The target is a DUF1488 domain-containing protein from Gammaproteobacteria.

Target sequence: MDIDFTSDYVVNDNDVTFFAIVDNQTVACIVSKAALLELTNPDDEDEAETLFLDHQYKFEEIAEGMIRNHQAVDGEVHITSTELL

Starting nanobody, numbered sequentially along the chain: QVQLVESGGGLVQAGGSLRLSCAASGNIFKLNIMGWYRQTPGSQRELVATIISYGGRFAGNTNYVDSVKGRFTISGDNAKNTVYLQMSSLKPEDTAVYYCNLVDLALGVPDEYDYWGQGTQVTVSS

In silico complex, binder last:
Amino acid sequence: MDIDFTSDYVVNDNDVTFFAIVDNQTVACIVSKAALLELTNPDDEDEAETLFLDHQYKFEEIAEGMIRNHQAVDGEVHITSTELL
Amino acid sequence: QVQLVESGGGLVQAGGSLRLSCAASGNIFKLNIMGWYRQTPGSQRELVATIISYGGRFAGNTNYVDSVKGRFTISGDNAKNTVYLQMSSLKPEDTAVYYCNLVDLALGVPDEYDYWGQGTQVTVSS
């Protein structure tokens, strides 16, 4: 299973979404704002985009692990605070 | 099928501004890349700018060819499935036919589909 991350991301109201190419198929990796806060533990003032970009490799590692464990459903992986505990 | 409708081209003096619009309609995938290309006679079509869209939201990161950085801005309107190219500080060298492009990317399968507008002429006079 070959997994490569693109440099693209989208900031939505409640998440940040980034993208992986998994065996020539696109998988959306969706990080909830709750997971952003939990995993980065910021001084409450930072925007979701900043938190994501500052810790991008961490989220890519988590997404890769979830993809390899067959946790992608309909081409999506959801990184939430509850699923990381 | 996806259809792309371009507007906003025309004649403008050097140093002026134009705003191109591209409205997409039809069955567009959740994940797509929209952009602008331009072409002069006798040359290949050149990338100008692209922006990715997911779930009806346009990305914060955008891509530009070096010759337009700082002068052109690509943006999207989530509610209208529309991308814009704001062109400022226009030069005669920017004279071209500008084409809107949409690439639909399927999730979890290797399918992608490529769509083009018919083009809009931008002419920058000295």

Every structure and outcome here is a computed prediction, and none has been tested by experiment.

Is L31Y+R57V+L107F, with one substitution in each CDR, predicted to bind more tightly or more loosely than the incumbent, here the starting design? More loosely. The variant adds two aromatic rings and removes a positive charge, but neither design docks convincingly, so no contact explains the loss.

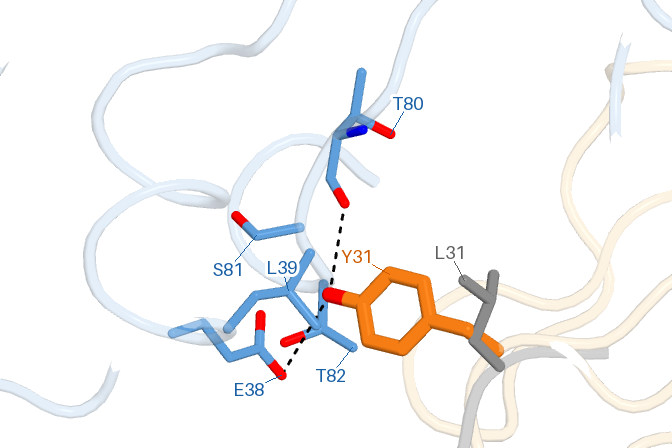
L31Y near target E38, L39 and T80 to T82, with the old binder laid onto the new pose, the old side chain gray, the new one orange and target residues blue. Each close-up shows one of several predicted models, with close polar atoms joined by dashes; the text follows the consensus of the predictions, so the two can differ.

Would L31K+I52D+A106G, again spanning all three CDRs, be expected to give a better binder? No, a worse one. Two hydrophobic side chains become charged and CDR3 gains a flexible glycine. The binding position stays uncertain, and the effects cannot be separated.

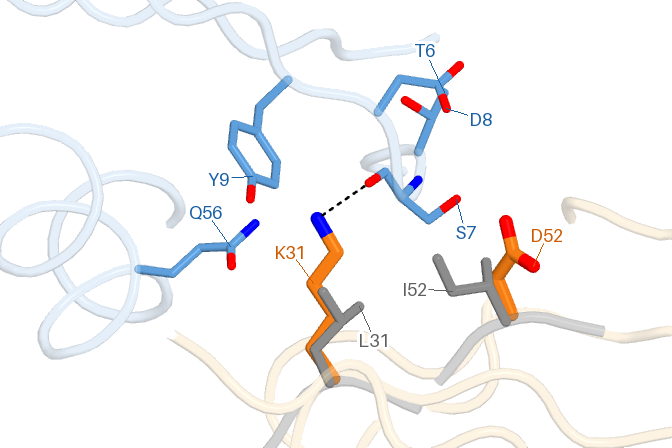
L31K and I52D near target T6 to Y9 and Q56, with the old binder laid onto the new pose.

Is L31V+Y54D bad news for predicted binding? Yes, it is. A CDR1 side chain shrinks and a CDR2 ring becomes a small acid, with no dependable pose to show which matters.

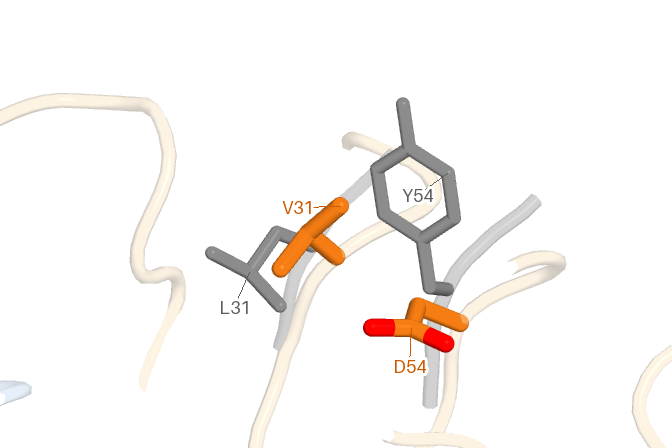
L31V and Y54D, with the old binder laid onto the new pose and no target residue close enough to draw.

How does Y54R, in CDR2, fare against the incumbent? It is predicted to fare worse. A positive charge might seem to suit this acidic target, but the arginine produces no reliable placement.

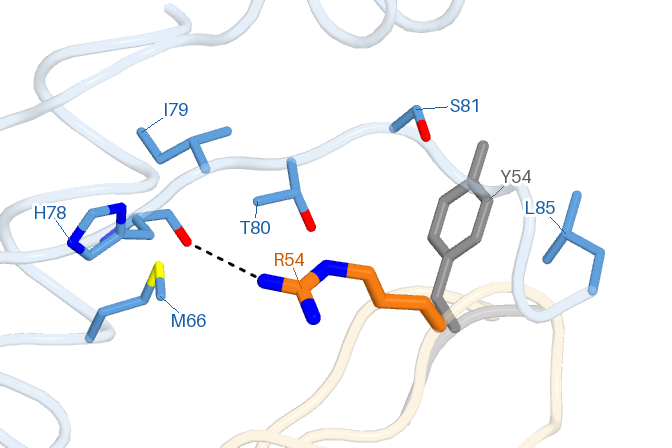
Y54R near target M66, H78 to S81 and L85, with the old binder laid onto the new pose.

Is R57V, also in CDR2, modelled as a tighter or a looser binder? Looser. A short hydrophobic side chain replaces a long charged one, and the interface is too uncertain to say why that hurts.

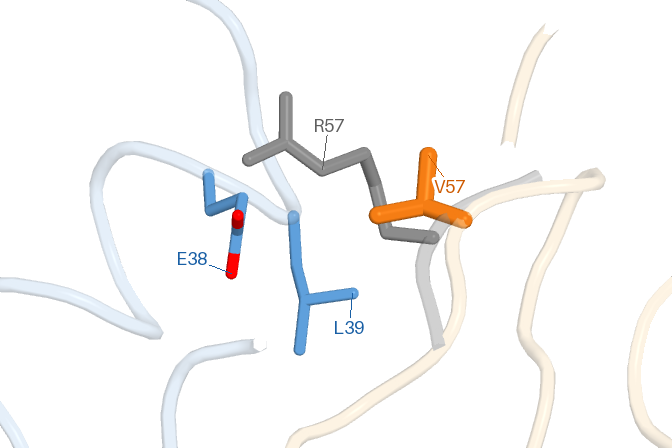
R57V near target E38 and L39, with the old binder laid onto the new pose.

Does Y54P+R57E retain, exceed or fall short of the incumbent's predicted binding? It falls short. Proline restricts the CDR2 backbone and glutamate reverses a charge, but there are still no trustworthy contacts to interpret.

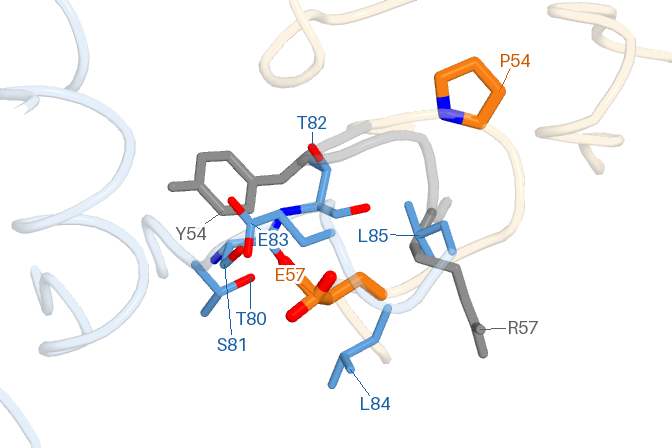
Y54P and R57E near target T80 to L85, with the old binder laid onto the new pose.

Is L105I, in CDR3, predicted to bind more tightly or more loosely? Far more tightly, and it becomes the incumbent. The nanobody now has a well-defined pose, with its I105 resting against T26 on a target strand. Isoleucine is the same size as leucine but branches next to the backbone, which favors an extended chain. It may therefore help CDR3 line up along that strand, where binder G108 makes a backbone hydrogen bond with T26.

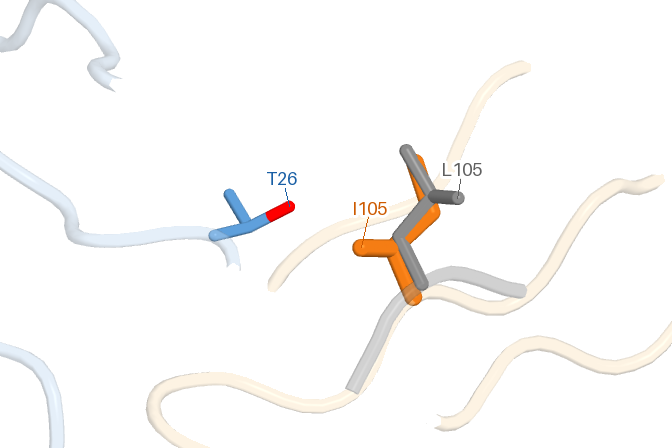
L105I beside target T26.

Would Y54P+G108A+P110F, in CDR2 and CDR3, be expected to give a better binder? No, a far worse one, with no settled pose. In the incumbent, Y54 lies against target V10, T17, F19 and A28 and hydrogen bonds to E76. Binder G108 pairs with the backbone of target T26, and binder P110 leans on target Q25. All three sites change together, so none can take the blame alone.

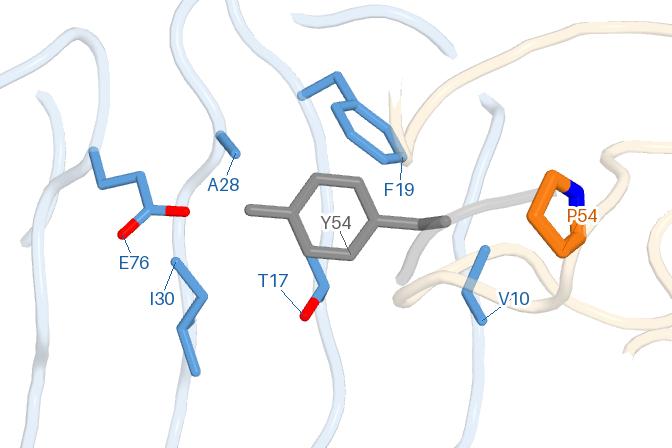
Y54P among target V10, T17, F19, A28, I30 and E76, with the variant laid onto the earlier design's pose.

Is I52V+R57Y, both in CDR2, bad news for predicted binding? Yes, very bad news, and the docking becomes uncertain. The incumbent's I52 touches target D8 and F19, while its R57 rests on target N12 and forms a salt bridge with D13. Tyrosine cannot supply that charge pair, which may matter in this background.

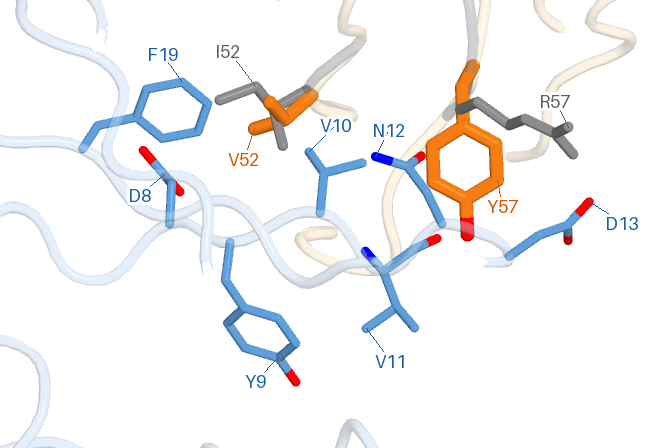
I52V and R57Y near target D8 to D13 and F19, with the variant laid onto the earlier design's pose.

How does I52V alone fare? About equally in the prediction, so the incumbent stays. Valine, one carbon smaller, keeps contact with target D8 and trades F19 for V10. This suggests that the previous loss comes from R57Y, alone or in combination with the valine.

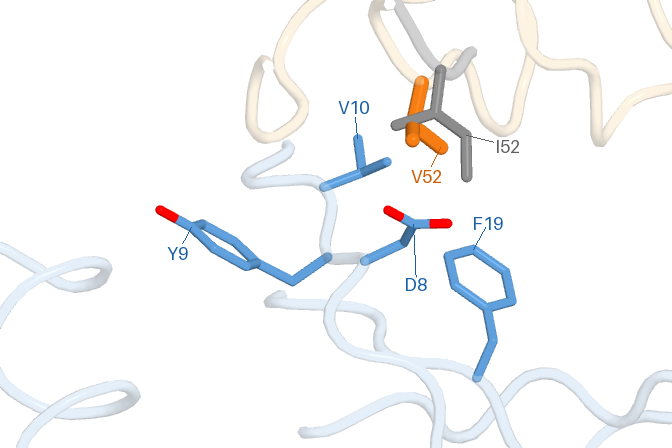
I52V near target D8, Y9, V10 and F19.

Is N32Q, in CDR1, modelled as a tighter or a looser binder? Much looser, and its position on the target is no longer clear. Binder N32 has no consistent contact with the target, so the contacts do not explain this. The longer amide may disturb the loop in this design.

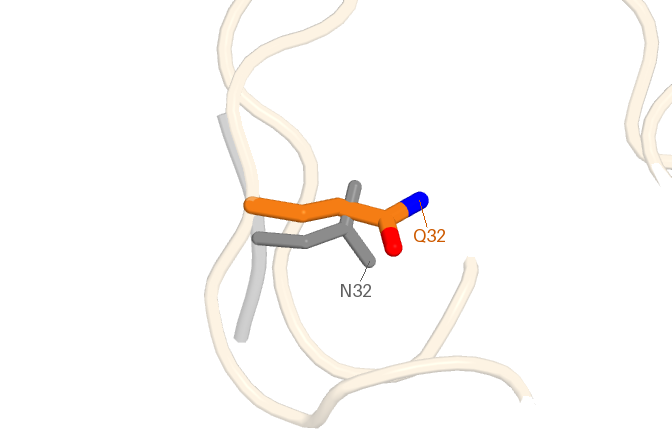
N32Q, with no target residue close enough to draw.

Does R57L+I105T+V109A, in CDR2 and CDR3, retain, exceed or fall short of the incumbent's predicted binding? It falls short, and the pose shifts. Binder L57 meets target V10, giving up arginine's contact with N12 and salt bridge with D13. Binder T105 stays against target T26 and adds hydrogen bonds to it. Binder A109 forms a backbone hydrogen bond to target Q25, where valine only grazes Q25 and T26.

Elsewhere, binder Y54 loses packing on target V10 and gains it on E76, binder N61 moves from target Y9 to S7, binder A59 reaches target D8, and binder L107 leaves target T26. The new bonds apparently fail to repay what is lost.

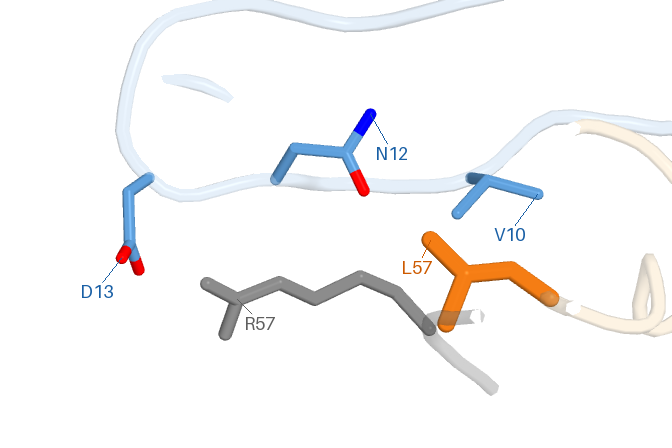
R57L near target V10, N12 and D13.

Is L31F, in CDR1, predicted to bind more tightly or more loosely? Far more loosely, with no reliable pose. The incumbent's L31 sits against target F19. A second ring might seem a natural partner, but it is bulkier and more rigid, and may fit this spot less well.

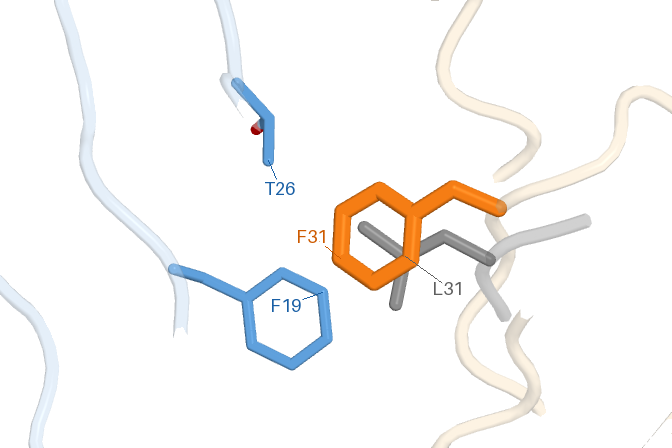
L31F near target F19 and T26.

Would Y54P alone be expected to give a better binder? No, a far worse one that fails to dock convincingly. Proline lacks both the broad ring that covers target V10, T17, F19 and A28 and the hydroxyl that bonds to E76, and it may also distort CDR2. This substitution is enough to cause a loss like that of Y54P+G108A+P110F.

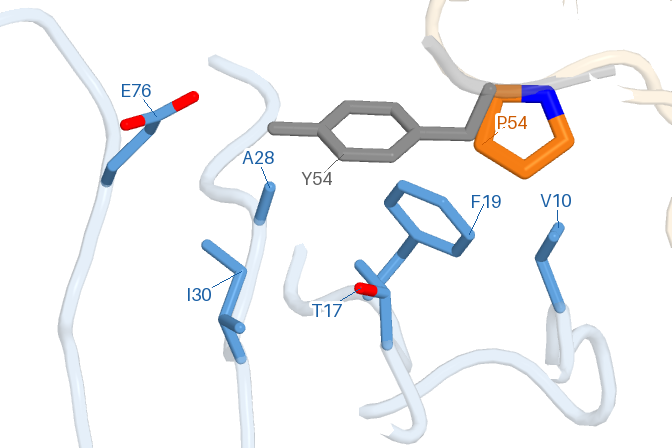
Y54P alone among target V10, T17, F19, A28, I30 and E76, with the variant laid onto the earlier design's pose.

Is I52V+R57Y+A106P bad news for predicted binding? No, it is good news, and all three substitutions join the incumbent. Binder V52 keeps target D8 but loses F19. Binder Y57 still rests on target N12 and replaces the D13 salt bridge with a hydrogen bond, while framework residue N61 gains a hydrogen bond to the backbone of target S7.

Binder A106 only brushes target T26, and P106 has no lasting contact. Yet the proline is all that separates this variant from the much poorer I52V+R57Y, so it makes the difference in this combination, perhaps by stiffening CDR3 in a useful shape.

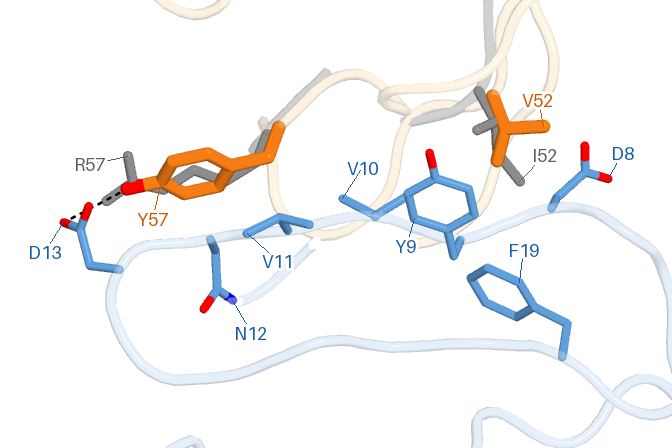
R57Y and I52V near target D8 to D13 and F19.

How does N32Q+F58I, in CDR1 and CDR2, fare against the incumbent? It is predicted to fare better, and both substitutions are carried forward. Binder residue 32 stays out of steady contact, and I58 loses phenylalanine's faint touch on target V10.

The gains lie elsewhere: binder A59 forms a backbone hydrogen bond with target V11, binder V52 reaches target V10, and binder N61 settles against target D8. Binder N61 loses its bond to target S7, and binder P110 leaves target Q25. CDR2 may now sit better along the target strand. N32Q alone hurts an earlier design, but the background has changed, so neither substitution can be credited separately.

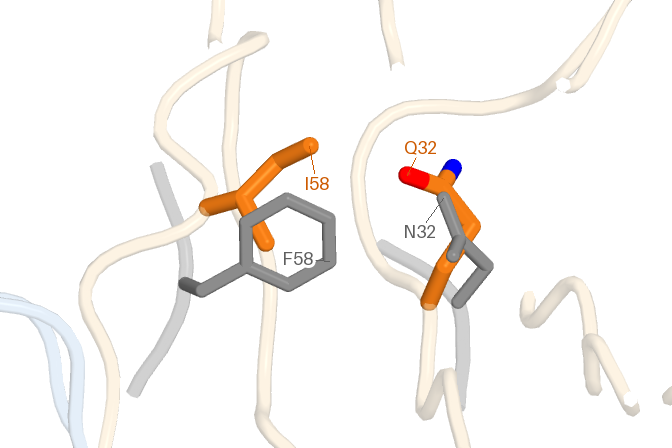
F58I and N32Q, with no target residue close enough to draw.

Is G108R, in CDR3, modelled as a tighter or a looser binder? Much looser. The backbone hydrogen bond with target T26 survives, and arginine adds contact with the target loop at D74 and G75, so the contacts do not explain the drop. Glycine may permit a backbone shape that a residue with a side chain finds costly.

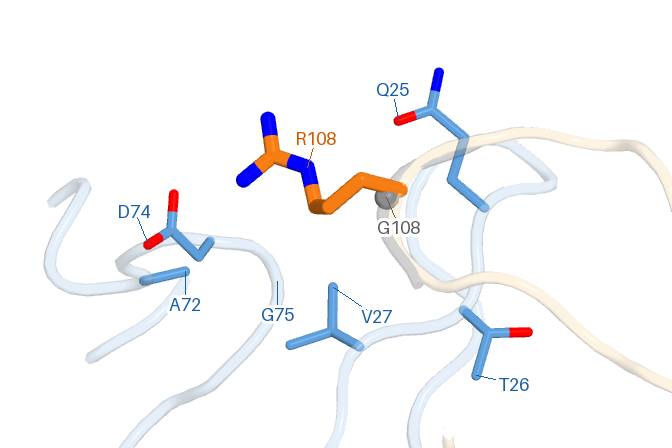
G108R near target Q25 to V27, A72, D74 and G75.

Does the reversion V52I retain, exceed or fall short of the incumbent's predicted binding? It falls short. Both side chains touch target D8 and V10, but binder A59 loses its backbone bond with target V11. The extra carbon, which makes little difference in the earlier design, may now hold CDR2 away from the strand.

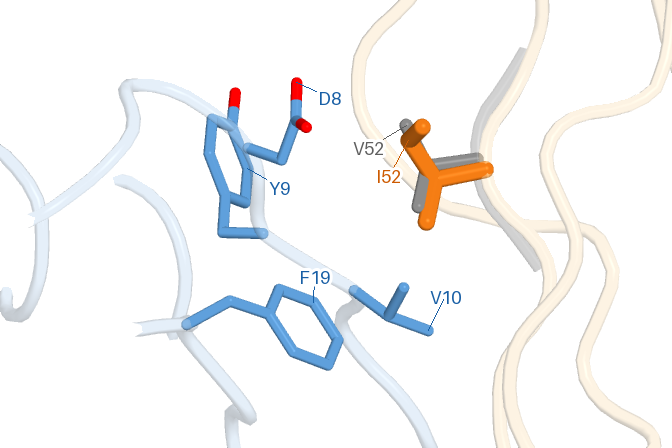
V52I near target D8, Y9, V10 and F19.

Is the reversion I105L predicted to bind more tightly or more loosely? Far more loosely. Leucine does not hold isoleucine's contact with target T26, and the bond between binder A59 and target V11 also disappears. Isoleucine thus wins in two backgrounds, and its effect seems to reach beyond CDR3.

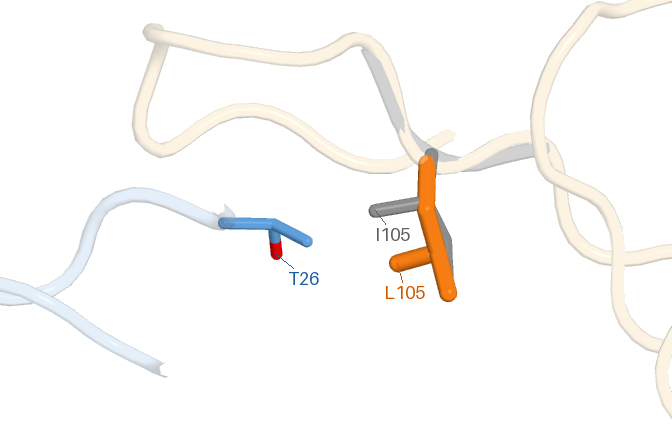
I105L beside target T26.

The best design overall carries N32Q+I52V+R57Y+F58I+L105I+A106P. It has a confidently modelled interface and is predicted to bind far better than the starting nanobody.

Its sequence: QVQLVESGGGLVQAGGSLRLSCAASGNIFKLQIMGWYRQTPGSQRELVATIVSYGGYIAGNTNYVDSVKGRFTISGDNAKNTVYLQMSSLKPEDTAVYYCNLVDIPLGVPDEYDYWGQGTQVTVSS

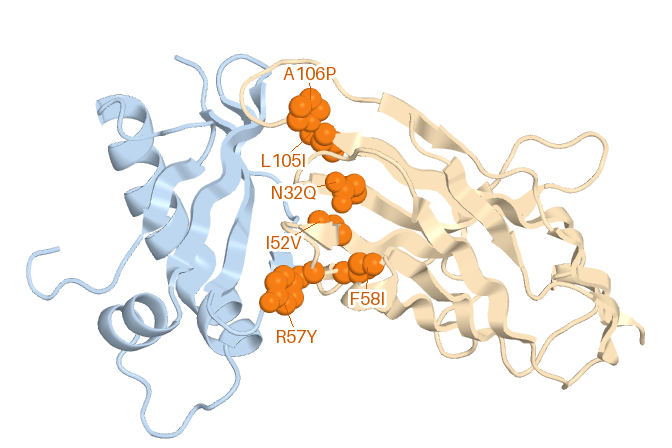
The whole final complex, with the target pale blue, the binder pale orange and the side chains that differ from the start as orange spheres.

The predictions favor a binder that pairs its backbone with two target strands and covers the largely hydrophobic surface between them. On one side, binder A59 and N61 hydrogen bond with the backbone of target V11 and Y9. On the other, binder G108 pairs with target T26, flanked by binder L107 against target T26, A28 and G75 and binder P110 against target N24. In the middle, binder Y54 covers target V10, T17, F19 and A28, while its hydroxyl and the positive charge of binder K30 both engage target E76.

Among the side chains tried, the predictions favor tyrosine at binder position 54, branched isoleucine at 105, glycine at 108, leucine at 31 against target F19, and compact valine at 52 against target D8 and V10. Tyrosine at 57, beside target N12, is favored only in designs that also have proline at 106, and Q32 and I58 are supported only as a pair. The predictions argue against replacing Y54, returning to leucine at 105, and adding bulk at 31, 108 or, in the final design, 52. They also caution against judging a substitution by its new contacts alone, since some variants gain contacts and fare worse, while others improve through residues that hardly meet the target.